Minibinder edits against the N-acyltransferase YncA

The starting design is a 93-residue minibinder that lies against the bacterial N-acyltransferase YncA with two helices and the loop between them.

Target sequence: MKIRPAEVSDLDEITVIYNEAILTTTATFDLEPQTREERLEWFESHDERFPILVTEVEGHVAGWASLSRWRLRRAYDRTAETSFYVKEEYRGQGIGRQLKQAIIEEARRLGFHTLIAGVAQGSEASLHLNESFGFEVVGTFKEVGNKFGKMLDVTYLQKMLD

Starting design: HKLTPAQEDALQAILAELKELERRLYKVVRRVNRPFTDAIARVLDDAGDDEDSPEVKQQVAELKRDRAAAKAPYDPPGAEIYQAIKEVERLLR

Predicted structure:
Amino acid sequence: MKIRPAEVSDLDEITVIYNEAILTTTATFDLEPQTREERLEWFESHDERFPILVTEVEGHVAGWASLSRWRLRRAYDRTAETSFYVKEEYRGQGIGRQLKQAIIEEARRLGFHTLIAGVAQGSEASLHLNESFGFEVVGTFKEVGNKFGKMLDVTYLQKMLD
Amino acid sequence: HKLTPAQEDALQAILAELKELERRLYKVVRRVNRPFTDAIARVLDDAGDDEDSPEVKQQVAELKRDRAAAKAPYDPPGAEIYQAIKEVERLLR
Repeated sequence: MKIRPAEVSDLDEITVIYNEAILTTTATFDLEPQTREERLEWFESHDERFPILVTEVEGHVAGWASLSRWRLRRAYDRTAETSFYVKEEYRGQGIGRQLKQAIIEEARRLGFHTLIAGVAQGSEASLHLNESFGFEVVGTFKEVGNKFGKMLDVTYLQKMLD
Repeated sequence: HKLTPAQEDALQAILAELKELERRLYKVVRRVNRPFTDAIARVLDDAGDDEDSPEVKQQVAELKRDRAAAKAPYDPPGAEIYQAIKEVERLLR
């Protein structure tokens, strides 16, 4: 297993993983599978300040994590939102924990003050993982997402880095 | 009849070079996009409470259009490199 910055050549595999999450989980509230062109636009919006990391297993992308700008105004420049996704066949092997650790370490190196994570109802493993890294629940928006015919809560957690 | 080991090695080397070229292209695209992305952030920052006004929305839309225009010369070579990668991957199957 190897964690490294994402390259554009990873994008097809990143898209497959994200589309798996769209279709089979509540980890994202995107409802329609994305094309490579849509993910390319997303990829282009990231840079050294807001990176994407991948976990590589035997030459394939097994998971990815990102830092995204939380709000566009410059007052928020030291706050990032974290996301991570693990391909279903690789879940339960500690990849999510490794990605979370790596993205937090990268955020600290980049000088971020705080990280935000949103966790949809039904994602207990993600909730527990975030708490194990010192994220604390800020609050829960009740029934704000509609997916699979259900209204779902979203819990926001926050970690202070410095 | 399948690829010889030498043919497979040559195709793998070509694939690596194509992926490196793709990587360098999109590093340039990110650099081209950055001034426009920064300008959009500044417009929103300067607008404050008025960021949803029609005037600010139009200014942001114009910057997004300019960003797309600045990126546009890189779209044909990006697509060409991607298709070359897919063809080499097909030959390696």

The binder's first helix supplies most of the interface. Its Glu22 and Tyr26 rest against target Val8, Arg30 reaches the backbone of target Phe43 and His46, and Arg34 pairs with target Asp47 and Glu48. Farther along, binder Asp45 and Glu51 meet a target loop carrying Arg73 and Arg74. From the second helix, Lys71 pairs with target Glu44, while Tyr82 and Lys86 engage target Asp12.

All structures and outcomes here are predictions from modelling, and none has been checked by experiment. Each variant is built on the working design, the best so far, and compared with it.

Variant 1. Changing glutamate 22 to glutamine is computed to be strongly unfavorable. In the binder's first helix, Glu22 lies against target Val8 and forms a salt bridge with target Arg36. Glutamine is similar in size but neutral, and the variant has no reliable modelled placement. The charge pair probably helps anchor this end of the helix.

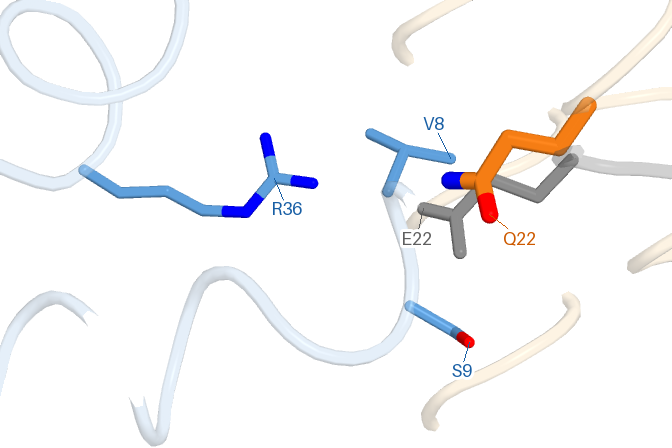
Glutamate 22 to glutamine beside target Val8, Ser9 and Arg36, with the old side chain gray, the new one orange and target residues blue. Only one of the repeated predictions is pictured each time, with dashes for its possible hydrogen bonds; a bond that most other predictions lack is treated as absent in the text.

Variant 2. With arginine 23 to leucine and valine 29 to leucine, the modelled interface deteriorates sharply. Binder Arg23 originally lies against target Glu7, and Val29 against target Glu44. The first edit removes a positive charge near an acid and the second adds bulk at a contact. Either could be responsible, and the variant's position is too uncertain to show new contacts.

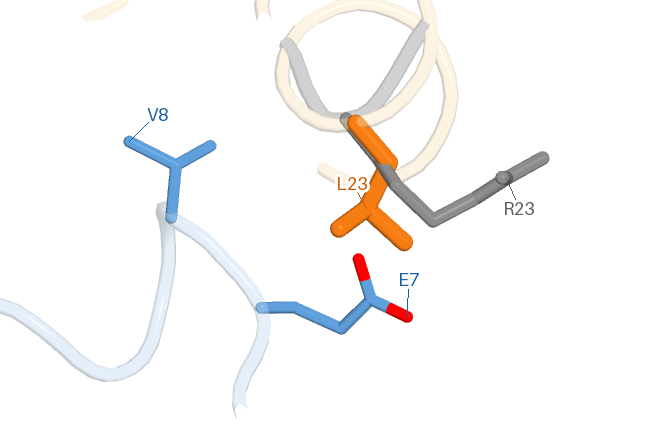
Arginine 23 to leucine near target Glu7 and Val8, with the variant laid onto the earlier design's pose.

Variant 3. Glutamate 22 to glutamine, together with asparagine 33 to histidine, is predicted to impair binding severely. Binder Asn33 only grazes target Glu44, and no dependable arrangement emerges to show what histidine does there. Since the glutamine edit is so damaging alone, losing the bridge to target Arg36 may be explanation enough.

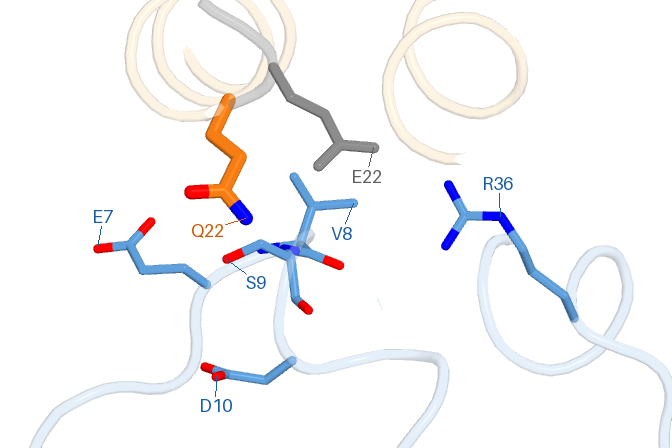
Glutamate 22 to glutamine near target Val8, Ser9 and Arg36, with the variant overlaid on the earlier design's pose.

Variant 4. The edit of glutamate 89 to arginine is computed to be unfavorable. Glu89, in the binder's second helix, has no lasting target contact. Arginine hydrogen-bonds to the backbone of target Ser9, as binder Glu22 now also does, but binder Lys86 loses its salt bridge to target Asp12. The new bonds may not make up for that loss.

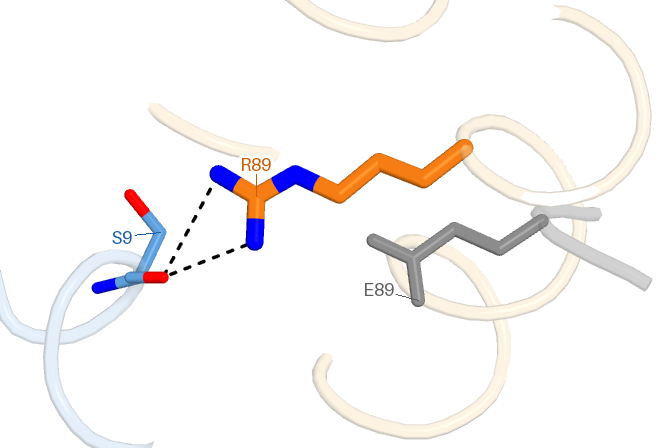
Glutamate 89 to arginine, shown with target Ser9.

Variant 5. The modelled interface deteriorates when lysine 86 is changed to asparagine. Binder Lys86 pairs with target Asp12, whereas the shorter, neutral asparagine makes no persistent contact. This suggests that the salt bridge is useful in the starting design.

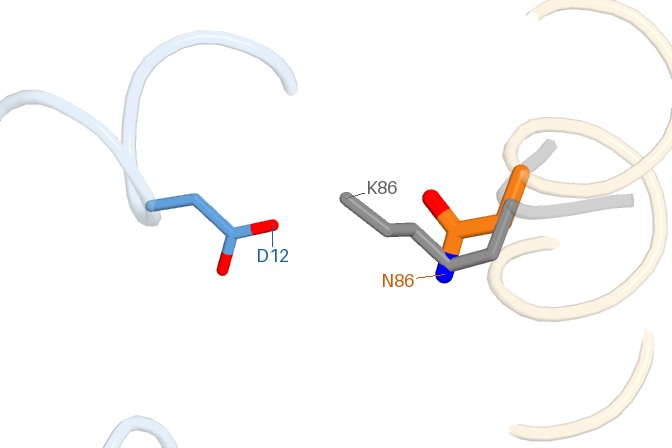
Lysine 86 to asparagine, shown with target Asp12.

Variant 6. Combining asparagine 33 to histidine with lysine 86 to asparagine is computed to be highly unfavorable. Binder Asn86 cannot supply the charge pair with target Asp12, and the binder is no longer placed with confidence. The setback exceeds that from Asn86 alone, so histidine appears to add to the harm in this setting, for reasons the contacts do not reveal.

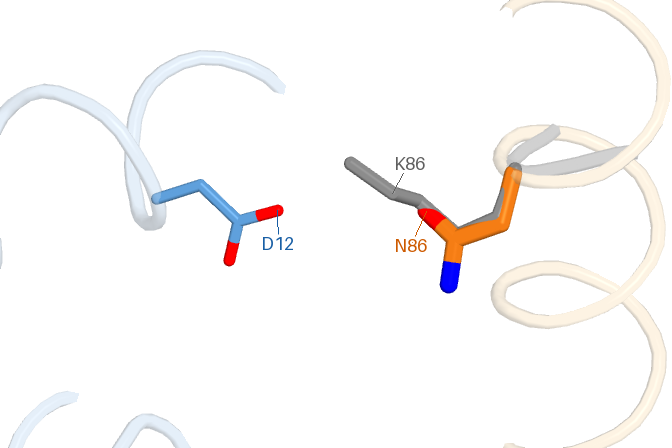
Lysine 86 to asparagine near target Asp12, with the variant laid onto the earlier design's pose.

Variant 7. Aspartate 75 to serine with glutamate 89 to arginine is predicted to improve binding. Position 75, in the binder's second helix, has no stable target contact before or after, and Arg89 merely brushes target Ser9. Binder Arg30 gains packing against target Glu44, while Lys86 again loses target Asp12. Arg89 alone is unfavorable, so serine seems to make the difference in this pairing. Removing a negative charge may suit a largely acidic surface, but no direct contact accounts for the gain. Both edits enter the working design.

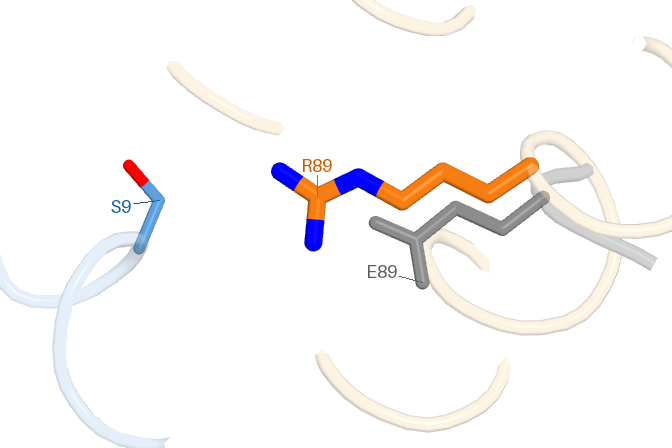
Glutamate 89 to arginine, drawn with target Ser9.

Variant 8. With glutamine 7 to glutamate and asparagine 33 to histidine, the modelled interface improves. Binder position 7 stays out of steady contact. Where Asn33 only skims target Glu44 and Ser45, the histidine ring packs against both. Binder Thr37 also settles against target Arg69, although binder Arg42 comes near the like charge of target Arg74. The fuller packing is a plausible benefit, but the edits are not separated, and histidine does not help in variant 6. Both are carried forward.

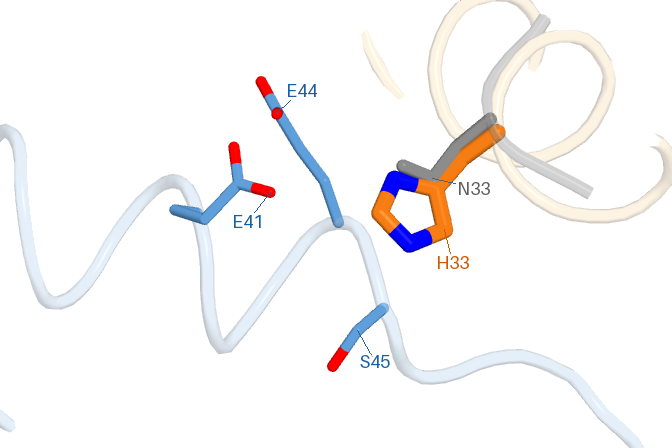
Asparagine 33 to histidine beside target Glu41, Glu44 and Ser45.

Variant 9. Glutamate 22 to glutamine, now on the updated working design, is predicted to impair binding greatly. Binder Glu22 still touches target Val8 and pairs with Arg36, and with glutamine the complex again has no trustworthy arrangement. The gains elsewhere apparently cannot replace this charge.

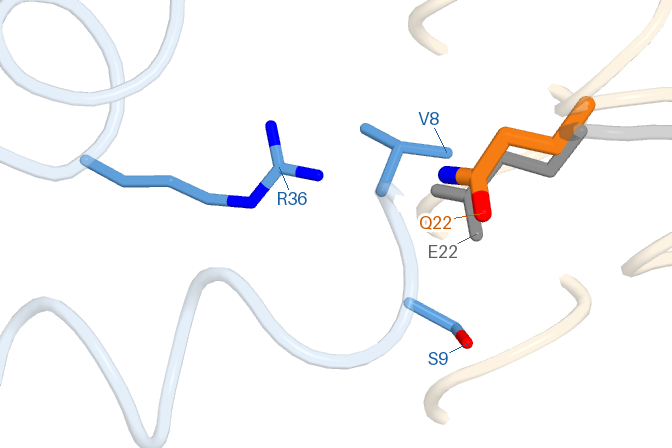
Glutamate 22 to glutamine, drawn with target Val8, Ser9 and Arg36.

Variant 10. The pair arginine 23 to tyrosine and lysine 71 to asparagine is computed to be very unfavorable. In the working design, binder Arg23 makes only glancing contact with target Val8, while Lys71 bridges to target Glu41 and Glu44. The variant's placement is uncertain. Losing the lysine between those acids is a likely cause, though both edits remove positive charge and tyrosine may share the blame.

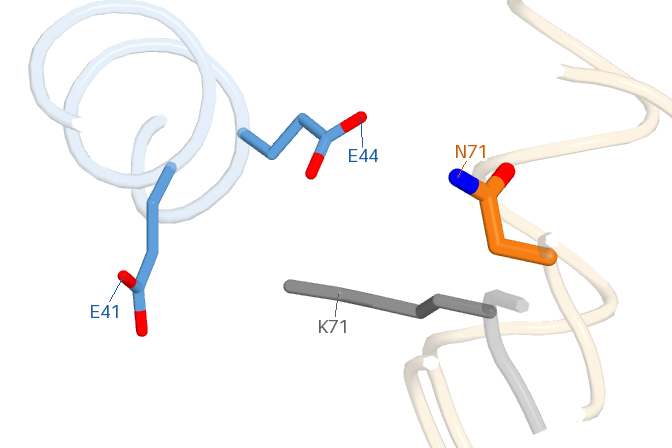
Lysine 71 to asparagine, shown with target Glu41 and Glu44.

Variant 11. Changing glutamate 8 to arginine leaves the modelled interface about as good as before. Neither side chain, early in the binder's first helix, holds a contact with the target, which probably explains why the charge reversal is tolerated. The working design keeps glutamate.

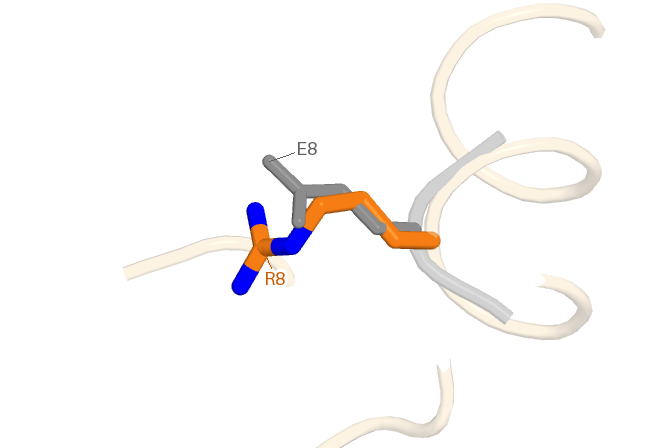
Glutamate 8 to arginine, with no target residue close enough to be drawn.

Variant 12. The modelled interface deteriorates markedly with lysine 19 to tyrosine and arginine 30 to histidine. Binder Tyr19 packs against target Ser9 as lysine does. His30 retains packing on target Phe43 and Glu44 and the hydrogen bond to the His46 backbone, but loses arginine's bond to the Phe43 backbone and its packing on His46 and Asp47. Binder Arg34 gains a bridge to target Glu48 and moves away from target Arg69, without rescuing the variant. Histidine's shorter reach is the likelier problem, though neither edit is tried alone.

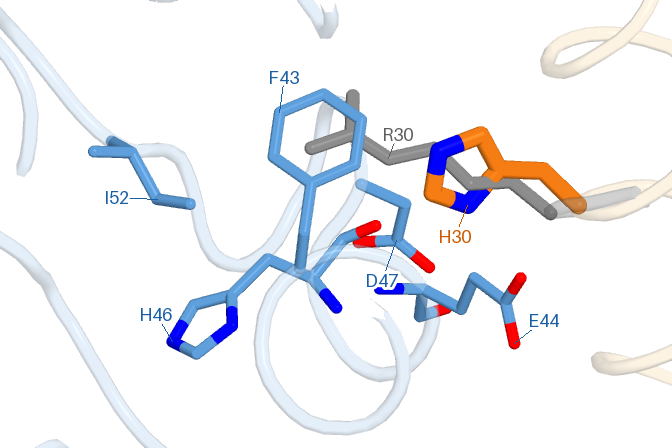
Arginine 30 to histidine among target Phe43, Glu44, His46, Asp47 and Ile52.

Variant 13. Proline 35 to aspartate is computed to be favorable. Neither residue has a steady target contact, but other contacts shift. Binder Arg34 pairs with target Glu48 and leaves the like-charged Arg69, binder Asp45 gains a bridge to target Arg73, and binder Lys71 packs against target Glu44. Binder Gly48 loses its backbone hydrogen bond to target Arg73. Proline lacks the backbone amide hydrogen that a helix normally uses, so replacing it may let the first helix sit better. Asp35 joins the working design.

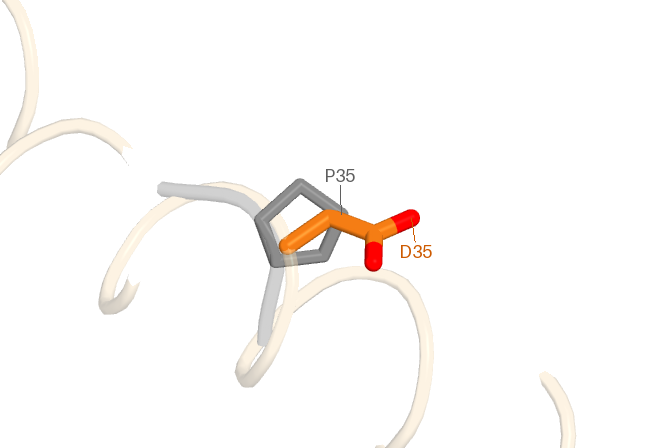
Proline 35 to aspartate, with no target residue near enough to show.

Variant 14. Aspartate 45 to asparagine with tyrosine 82 to tryptophan is predicted to impair binding. Binder Asp45 bridges to target Arg73 and Arg74 and bonds to the Arg74 backbone. Neutral asparagine loses these links, though it still packs on Arg74 and bonds to the target Ala75 backbone. Binder Trp82 stays against target Arg36 but gives up tyrosine's hydrogen bond and packing with Asp12. Contacts gained from binder Ala41 and Gly48 to target Arg73 apparently do not compensate, and either edit could carry the cost.

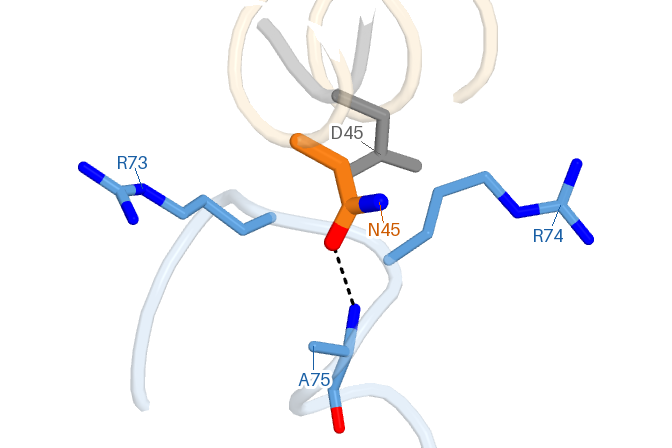
Aspartate 45 to asparagine beside target Arg73, Arg74 and Ala75.

Variant 15. Aspartate 35 to isoleucine is computed to be roughly neutral. Isoleucine also makes no lasting target contact. The bridges from binder Arg34 to target Glu48 and from binder Asp45 to target Arg73 disappear, Arg34 returns toward target Arg69, and binder Gly48 regains its bond to Arg73. Since these reversals cost little, the earlier gain probably owes more to removing proline than to those bridges or aspartate's charge. Asp35 stays.

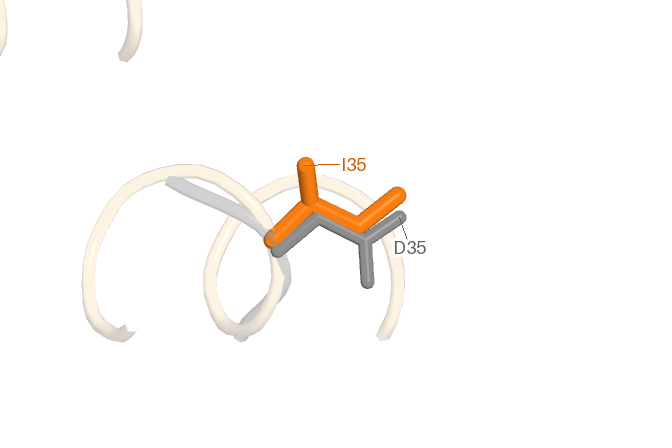
Aspartate 35 to isoleucine, with no target residue within drawing range.

Variant 16. With histidine 33 to tryptophan and aspartate 45 to asparagine, the modelled interface deteriorates. Binder Trp33 packs on target Glu44 and Ser45 much as histidine does, while Asn45 keeps none of aspartate's contacts with target Arg73 and Arg74. Binder Tyr26 and Lys71 stop packing on target Glu44, and Arg34 loses target Glu48, although binder Gly48 regains its bond to target Arg73. Both variants containing Asn45 fare worse, which suggests that the acid matters, but the bulkier tryptophan may also disturb its neighbors.

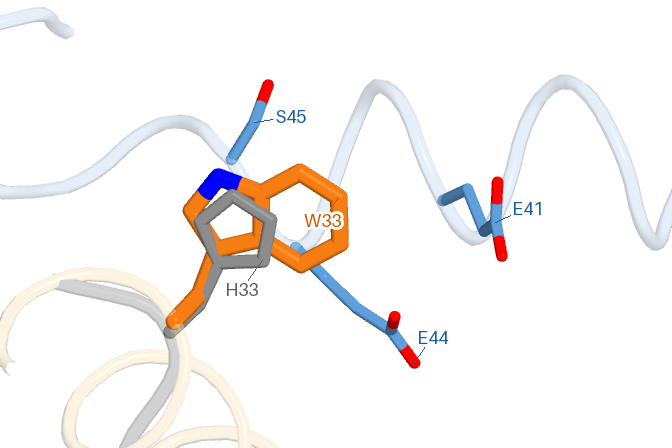
Histidine 33 to tryptophan beside target Glu41, Glu44 and Ser45.

The best design overall is variant 13, which carries glutamine 7 to glutamate, asparagine 33 to histidine, proline 35 to aspartate, aspartate 75 to serine and glutamate 89 to arginine. It is predicted to bind far better than the starting design, and its interface is modelled with confidence.

Final design: HKLTPAEEDALQAILAELKELERRLYKVVRRVHRDFTDAIARVLDDAGDDEDSPEVKQQVAELKRDRAAAKAPYSPPGAEIYQAIKEVRRLLR

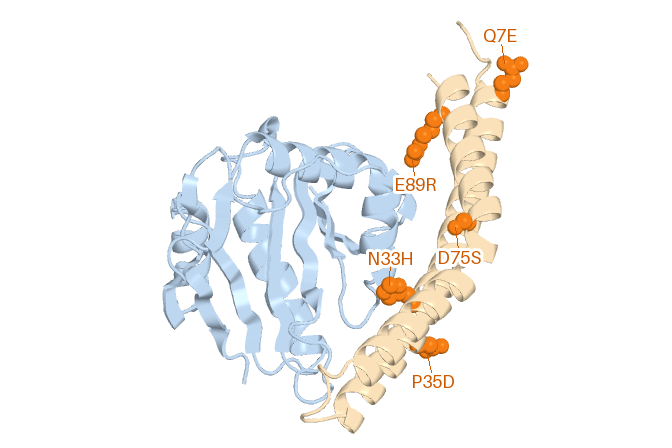
The whole final complex, with the target pale blue, the binder pale orange and side chains that differ from the start as orange spheres.

Against this target, the predictions favor a binder that matches each charged patch. The clearest preference is for glutamate at binder position 22, facing target Arg36. With less certainty, because their edits come in pairs, they favor long basic side chains at 30, against the backbone of target Phe43 and His46, and at 71, between target Glu41 and Glu44. The same caution applies to aspartate at 45 for target Arg73 and Arg74, tyrosine at 82 for target Asp12, and histidine at 33 against target Glu44 and Ser45.

The final model also uses binder Arg23 and Arg34 to meet target acids, Asp38 and Glu51 to meet target arginines, Tyr26 to cover target Val8 and Leu40, and Ile40, Ala41 and Leu44 to cover target Leu72. Binder Lys86 helps at the start, but its bridge to target Asp12 is absent from the final design. The predictions argue against neutral amides in place of paired charges, above all at position 22, and against proline at position 35, where an acidic and a hydrophobic side chain serve about equally well.